Designing a minibinder against a FixH family protein

The binder covers a patch of strands, loops and a short helical turn on a FixH family protein from Corallococcus. Methionine, proline and phenylalanine give this surface an oily character, and basic side chains lie along its edge.

Target sequence: MTKALLMGMLLWSATSLAATVGTVTSASGRIRVEVLSETTPLRRGVQTFQVRVTDATSGKPVPGVVLAVQPWMPAMNHGISEVPHVTARDPGTFDVSDADLFMPGVWELRFTLKGTVEDSATVTLKLGR

Starting binder, a helical chain of 76 residues: SEEARRRELFRNFRRYLRALREQQAEDPDPDGFNLRRTTANDDKLDAFLRDVLRFMQFDEAFFQRNKAELRAIARQ

The predicted pose of the binder on its target:
């Protein structure tokens, strides 16, 4: 094997890996919603994370989903005023940006799934930082 | 009404501060936000309270009127 292959692998091997922040089964029980981030645990402030939407039985990505999320603070009975931006990448995979988790404490990521399905899911977070 | 909504939001914020203090006392995070460490310094506590109130669209005058109460809740 050539030295060039090793150098190439080192450059791309330095990319950060996303880790699971939380996983939940949807309200219907049919969908698994998994939240992943390169920053674990998620921190106070404007955050970016990924969401995987898979069939709860097969584990396969669910195509044609339109995902929305509202970060919610149960203690405040209030959400953030500007909803996060959601970008679909691959079937069942989404980037979420502009999630302003501005307060420490307990947050709920309240997901709405539409399109080929109609469902909901909530991932609970505890922000310390 | 807008006034009723703002009263409820502020009431909920005071409840949140109490809950946050109780949560910190049970499961302190040495590397994260800690309300007790923040309350040891009035400037840090005021900055936190001001930032959260501003995010909820309460102005500086509202913070100034209410800071004594909010500090007391945070320090209980």
């Amino acid at each position: 094997m050539t030295k060039a292959l090793l150098m190439g692998m080192l450059l791309w091997s330095a990319t950060s890996l996303a880790a699971t922040v939380g996983t939940v089964t949807s309200a219907s029980g049919r969908i698994r919603v998994e939240v992943l981030s390169e920053t674990t645990p998620l921190r106070r402030g404007v955050q970016t994370f990924q969401v995987r939407v898979t069939d709860a039985t097969s584990g396969k990505p669910v195509p044609g989903v339109v995902l929305a999320v509202q970060p919610w603070m149960p203690a405040m009975n209030h959400g953030i005023s500007e909803v996060p931006h959601v970008t679909a990448r691959d079937p069942g995979t989404f980037d979420v940006s502009d999630a302003d988790l501005f307060m420490p404490g307990v947050w709920e990521l309240r997901f709405t799934l539409k399109g080929t399905v109609e469902d909901s899911a909530t991932v609970t977070l505890k922000l310390g930082r | 009404s807008e006034e009723a909504r703002r009263r409820e939001l502020f009431r909920n914020f005071r409840r949140y501060l109490r809950a946050l203090r109780e949560q910190q006392a049970e499961d302190p995070d040495p590397d994260g936000f800690n309300l007790r460490r923040t309350t040891a310094n009035d400037d840090k506590l005021d900055a936190f309270l001001r930032d959260v109130l501003r995010f909820m669209q309460f102005d500086e005058a509202f913070f100034q009127r209410n800071k004594a109460e909010l500090r007391a809740i945070a320090r209980q």

All structures and outcomes here are computed, and none has been checked by experiment. Each mutant is built from and compared with the reference, the best design so far, which at first is the starting binder.

1. Problem: Binder N12 lies against target M76 and hydrogen-bonds to its backbone, while binder T39 has no steady target contact. Is the N12K, T39V mutant predicted to bind better than the reference, worse, or the same? Solution: Worse. The mutant has no reliable docked position, so its contacts cannot explain the loss, and neither change can be blamed alone.

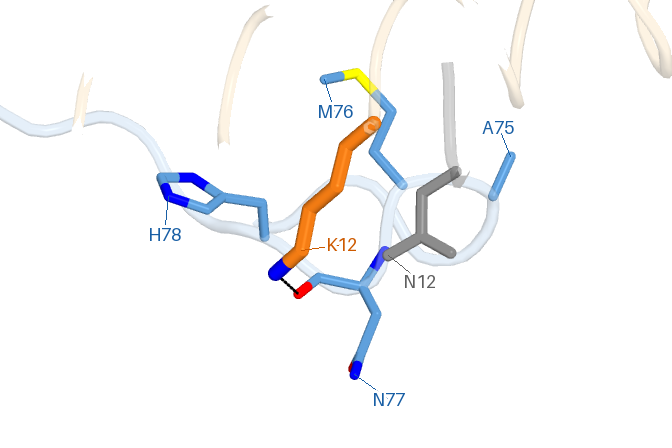
N12K beside target A75, M76, N77 and H78, with the old side chain gray, the new one orange and target residues blue. These views use one predicted model apiece and draw its polar contacts as dashes; the text goes by what most predictions agree on, which may be fewer bonds.

2. Problem: Binder M56 rests on target M76, and binder Q24 makes no lasting contact. If Q24E and M56L were the only differences from the reference, would predicted binding remain the same? Solution: Yes, about the same, so neither is kept. L56 touches M76 and H78, and leucine plausibly suits this oily spot as methionine does. Elsewhere, binder V52 gains target F102, while binder Y16 and Q23 lose target A75 and K126, respectively.

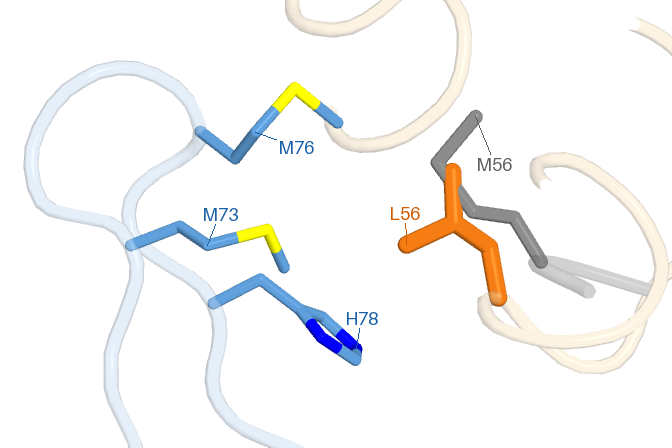
M56L with target M73, M76 and H78.

3. Problem: Binder L9 touches target H78, binder F48 meets target P104, and binder F55 lies on target I80 and F102. Estimate whether L9N, F48K and F55W together improve, impair or maintain predicted binding. Solution: They likely impair it, and no dependable complex emerges. Two hydrophobic contact residues turn polar and a third grows bulkier, and any of these could spoil the fit.

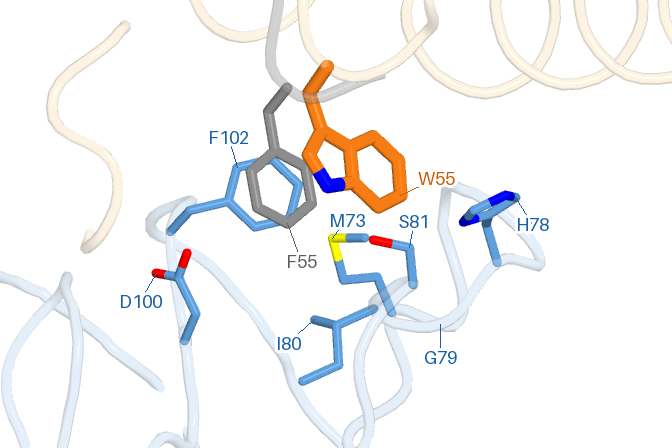
F55W near target H78, I80 and F102, with the mutant laid onto the earlier design's pose.

4. Problem: Binder M56 sits against target M76, whereas binder N66 has no steady partner on the target. Is the M56L, N66H mutant expected to bind better, worse or the same? Solution: Better, and it becomes the reference. L56 keeps the M76 contact, H66 stays off the target, and binder F55 gains target M103. Leucine, being less flexible than methionine, may settle this hydrophobic cluster, but this comparison cannot divide the credit between the changes.

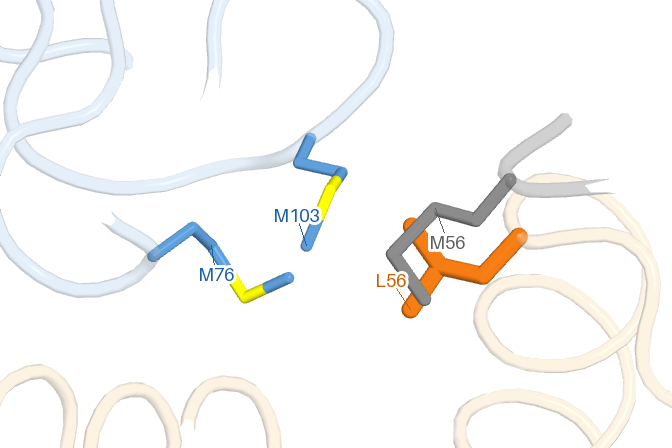
M56L with target M76 and M103.

5. Problem: Binder L20 leans on target P104, and binder L56 on target M76. With L20V and L56I, would predicted binding stay the same? Solution: No, it would fall sharply, and the binder's placement becomes uncertain. Both new side chains are hydrophobic but branch close to the backbone, which suits helices less well and alters their reach. Shape may matter as much as oiliness at one or both sites.

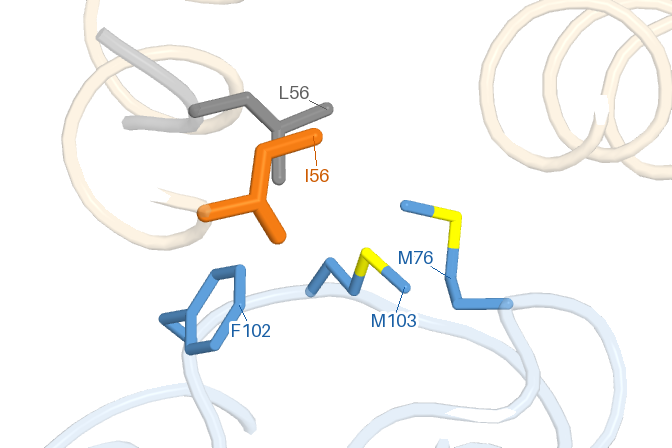
L56I with target M76, F102 and M103.

6. Problem: Binder N12 hydrogen-bonds to the target M76 backbone, and binder Q23 grazes target G105, V106 and K126. Binder F33 covers target P104 and forms a backbone hydrogen bond with target G128. Estimate the effect of N12D, Q23H and F33Y on predicted binding. Solution: They likely impair it greatly, leaving no trustworthy pose. Aspartate cannot donate a side-chain hydrogen bond as asparagine can, which is one possible cause, though the other changes may contribute.

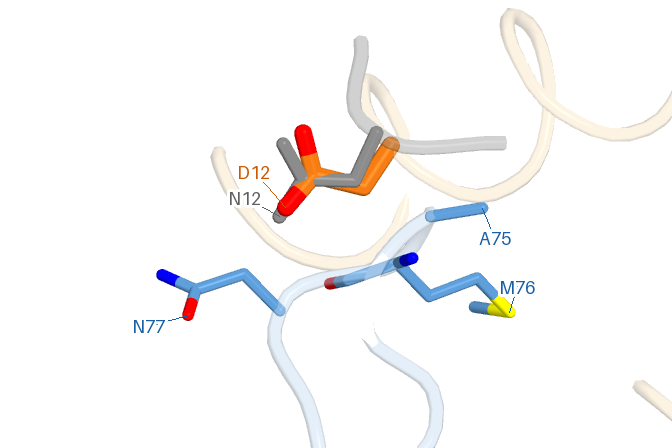
N12D with target A75, M76 and N77.

7. Problem: Binder Y16 touches target A75, M76, M103 and P104 and hydrogen-bonds to the P104 backbone. Binder F55 meets target F102 and M103, and binder L56 meets target M76. Is the Y16F, F55N, L56D mutant predicted to be better, worse or the same? Solution: Far worse, with no convincing docked structure. It removes the tyrosine hydroxyl and puts polar and charged groups against an oily surface, so several losses may add up.

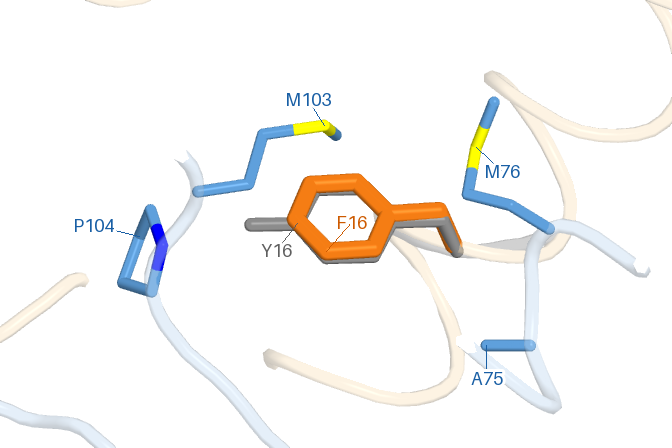
Y16F near target A75, M76, M103 and P104, with the mutant laid onto the earlier design's pose.

8. Problem: Binder L56 packs against target M76. If L56M, which restores the starting residue, were the only difference, would predicted binding remain the same? Solution: No, it would decrease, and the pose becomes unreliable. This single change shows that leucine is favored while H66 is present. Since mutant 2 brings no gain with leucine, the advantage seems to depend on the rest of the sequence.

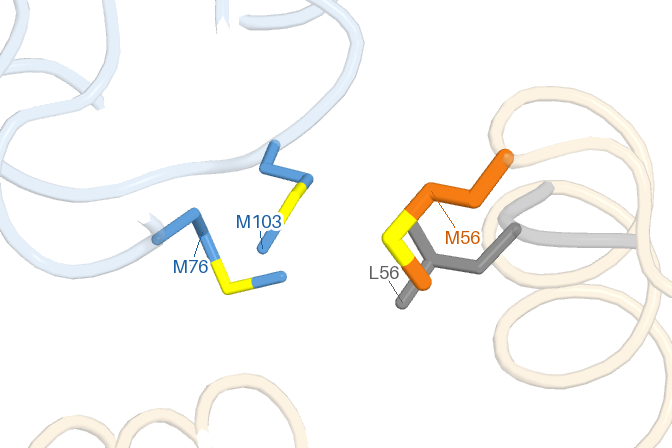
L56M with target M76 and M103.

9. Problem: Binder R15, in the first helix, only brushes target A75. Estimate whether R15G improves, impairs or maintains predicted binding. Solution: It likely improves it, and G15 is carried into the new reference. Glycine makes no steady target contact and usually weakens helices, so the contacts do not explain the gain. Removing a long, charged side chain may let neighboring residues sit more comfortably.

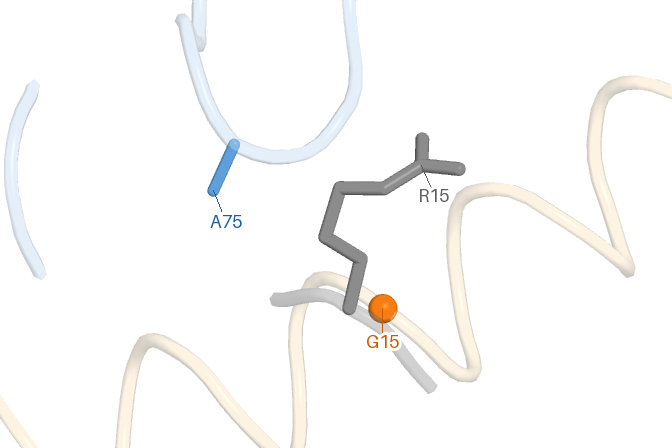
R15G beside target A75.

10. Problem: In this reference, binder Q23 touches target V106 and hydrogen-bonds to its backbone, while binder Q57 has no steady contact. Is the Q23F, Q57D mutant predicted to bind better, worse or the same? Solution: Far worse. F23 lies on target G105, D57 makes no lasting contact, and binder F55 loses target M103. Phenylalanine cannot replace the glutamine's hydrogen bond, which may account for the drop.

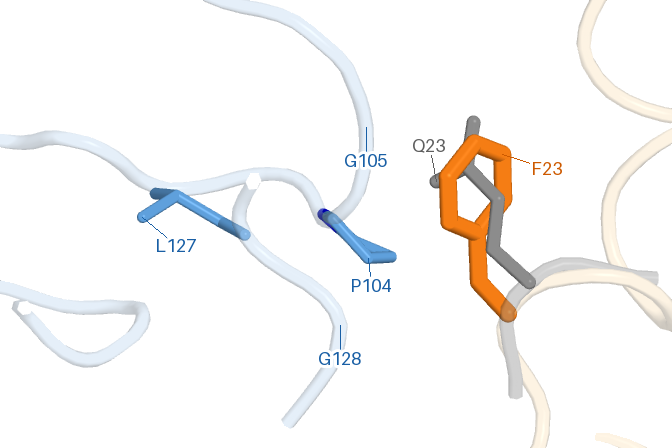
Q23F near target P104, G105, L127 and G128, with the old binder laid onto the new pose.

11. Problem: Binder Q23 again starts out bonded to the target V106 backbone. If Q23F were the only difference, would predicted binding remain the same? Solution: No, it would drop steeply, even without D57. F23 meets target G105 and K126. Binder F33 gains target R129 but loses its backbone bond to G128, and binder L9 and Y16 lose target M76 and A75, respectively. The ring apparently both forfeits a hydrogen bond and shifts the binder.

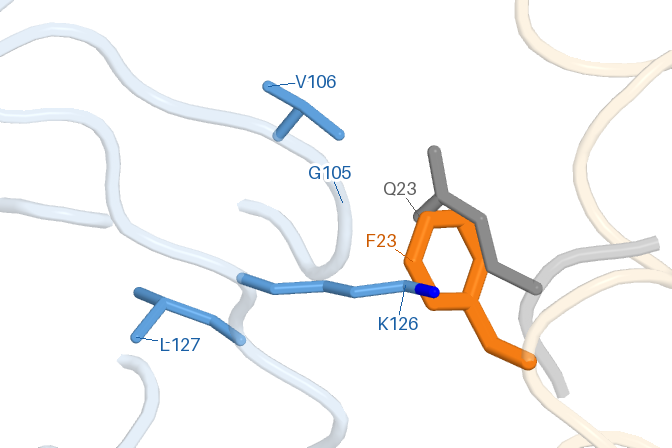
Q23F near target G105, V106, K126 and L127, with the old binder laid onto the new pose.

12. Problem: Binder G15 has no steady contact, and binder D29, in a loop, forms a salt bridge with target R129. Estimate what G15F and D29Y do to predicted binding. Solution: They likely impair it. F15 reaches target A75, and Y29 lies across target G105, K126 and G128. Binder Y16 and D27 also gain contacts, but the salt bridge goes, as do the links from binder L20 to P104, F33 to G128 and F55 to M103. The added packing seems not to repay these losses.

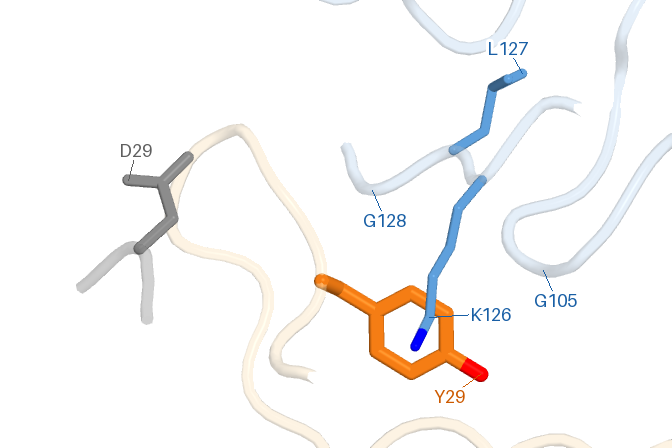
D29Y near target G105, K126, L127 and G128, with the old binder laid onto the new pose.

13. Problem: Binder N12 and Q23 hydrogen-bond to the backbones of target M76 and V106, respectively, and binder Q57 has no steady partner. Is the N12K, Q23F, Q57D mutant expected to be better, worse or the same? Solution: Far worse, and it finds no dependable position on the target. Q23F alone is very costly in this reference, so the result says little about the other two changes.

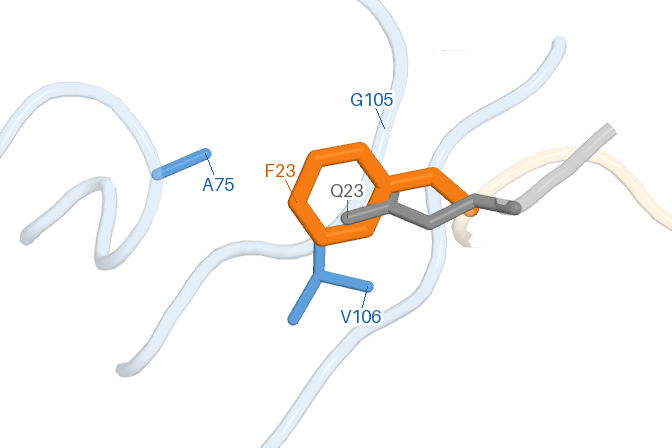
Q23F near target A75, G105 and V106, with the mutant laid onto the earlier design's pose.

14. Problem: Binder N12 touches target M76 and bonds to its backbone, while binder F58 and A68 make no steady contact. With N12K, F58L and A68D, would predicted binding stay the same? Solution: No, it would increase greatly, and all three changes enter the reference. K12 keeps both M76 interactions, and L58 and D68 stay off the target. Binder Y16 gains target M73, binder F33 gains target R44, and binder D31 forms a salt bridge with target R129. Binder L9 and F13 leave M76, and L9 also leaves H78. The binder seems to reseat itself, but no single change earns the credit, particularly as K12 also appears in mutants 1 and 13.

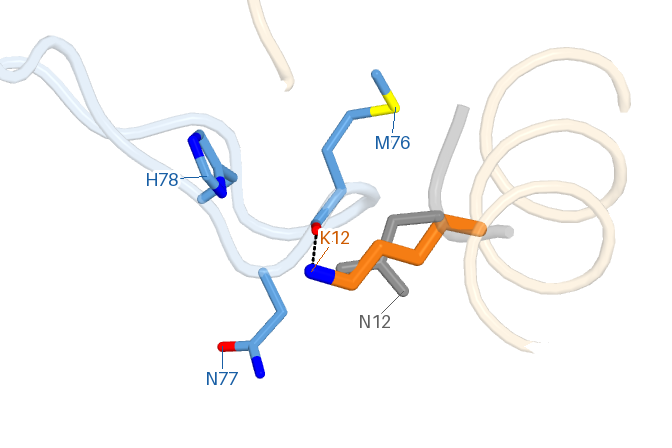
N12K with target M76, N77 and H78.

15. Problem: Binder Q23 now only skims target G105, V106 and K126. Estimate whether Q23F improves, impairs or maintains predicted binding. Solution: It likely maintains it, and the reference stands. F23 spreads over target G105, K126, L127 and G128, while binder F48 loses target P104. Unlike in mutant 11, the glutamine has no hydrogen bond to give up, which may be why the ring is tolerated.

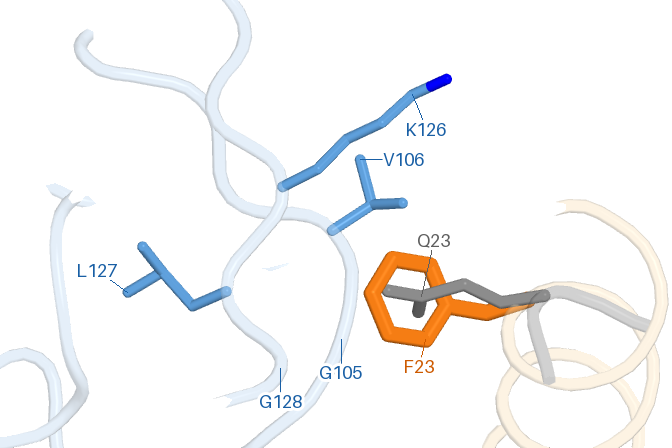
Q23F with target G105, V106, K126, L127 and G128.

16. Problem: Binder L20, in the first helix, rests on target P104. Is the L20G mutant predicted to bind better, worse or the same? Solution: Far worse, with no credible pose. Glycine probably leaves the proline ring uncovered and loosens the helix. The loss in mutant 5, which includes a shorter valine here, also fits a need for leucine's reach.

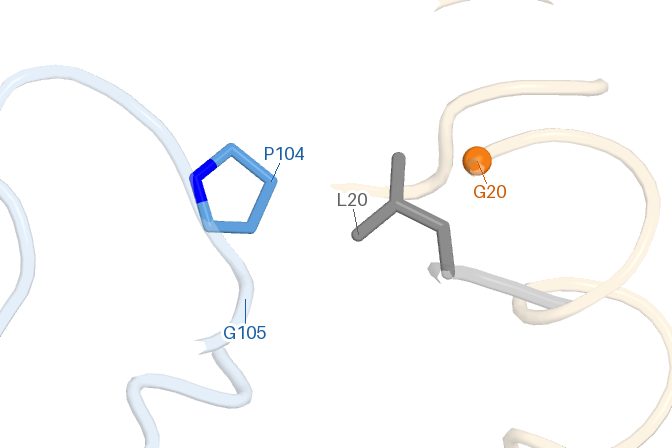
L20G with target P104 and G105.

17. Problem: Binder K12 touches target M76 and bonds to its backbone. Binder Q23 skims target G105, V106 and K126, and binder Q57 brushes target H78 and S81. With K12N, Q23E and Q57D, would predicted binding remain the same? Solution: Yes, roughly, so none is kept. N12 preserves both M76 interactions, E23 lies against K126, D57 hydrogen-bonds to S81, and binder Y16 gains target A75. Either asparagine or lysine seems able to serve at position 12, though the accompanying changes could mask a difference.

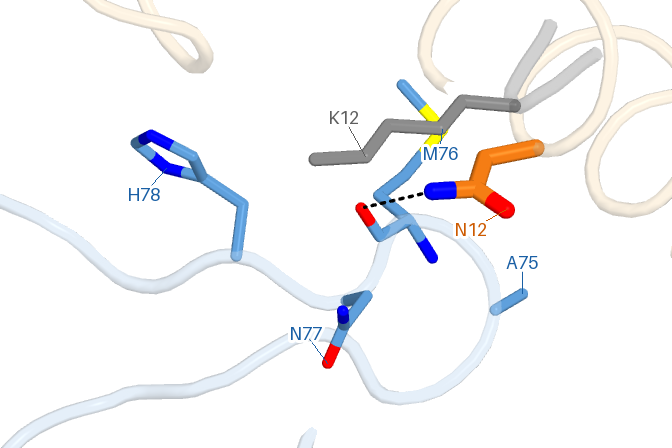
K12N with target A75, M76, N77 and H78.

18. Problem: Binder R11 has no steady contact, and binder Q23 lightly touches target G105, V106 and K126. Estimate how R11A and Q23F affect predicted binding. Solution: They likely maintain it, and the reference is unchanged. A11 stays off the target, while F23 covers target G105, V106 and K126 through G128. As in mutant 15, wider contact at this edge brings no evident benefit.

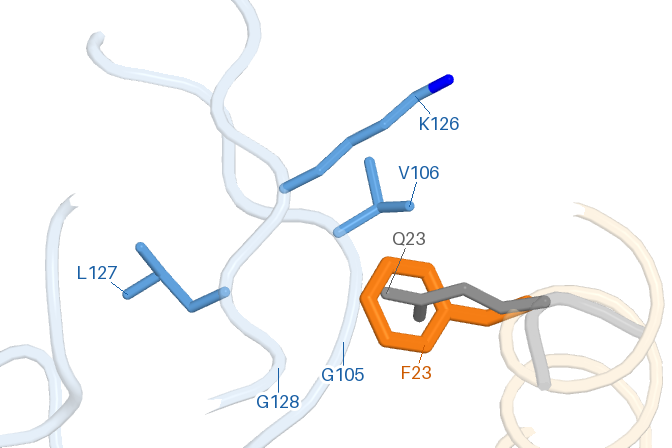
Q23F with target G105, V106, K126, L127 and G128.

The best design overall is mutant 14, which carries N12K, R15G, M56L, F58L, N66H and A68D. It is predicted to bind far better than the starting binder, and its modelled interface is confident.

Final sequence: SEEARRRELFRKFRGYLRALREQQAEDPDPDGFNLRRTTANDDKLDAFLRDVLRFLQLDEAFFQRHKDELRAIARQ

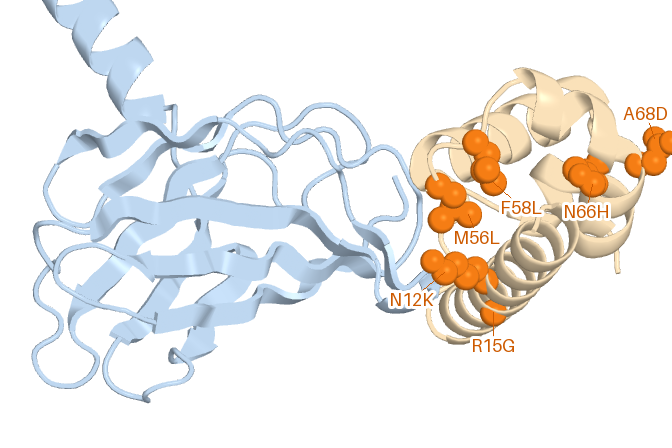
The whole final complex, with the target pale blue, the binder pale orange and side chains that differ from the start shown as orange spheres.

The predictions favor a hydrophobic core over target M73, M76, F102, M103 and P104. Binder Y16 spans the methionines and hydrogen-bonds to the P104 backbone. Binder F55 lies among the same methionines and reaches target H78, I80, F102 and W107, with binder V52 and L56 alongside. Binder L20, F33 and F48 gather around P104. Single changes support leucine at 20 and 56, while the case for the aromatic residues rests on their contacts and on combined changes.

Around this core, the predictions favor a hydrogen-bond donor at binder position 12, lysine or asparagine, for the target M76 backbone. They also favor acidic D29 and D31 facing target R129, the backbone bond from binder F33 to target G128, and glycine over arginine at binder position 15.

They disfavor shrinking L20, and mutants that put polar side chains into the oily core fare poorly, as does the one that gives up the D29 salt bridge for a ring. Phenylalanine at binder position 23 is costly where it displaces a hydrogen bond and otherwise neutral, so each change is best judged within the design that receives it.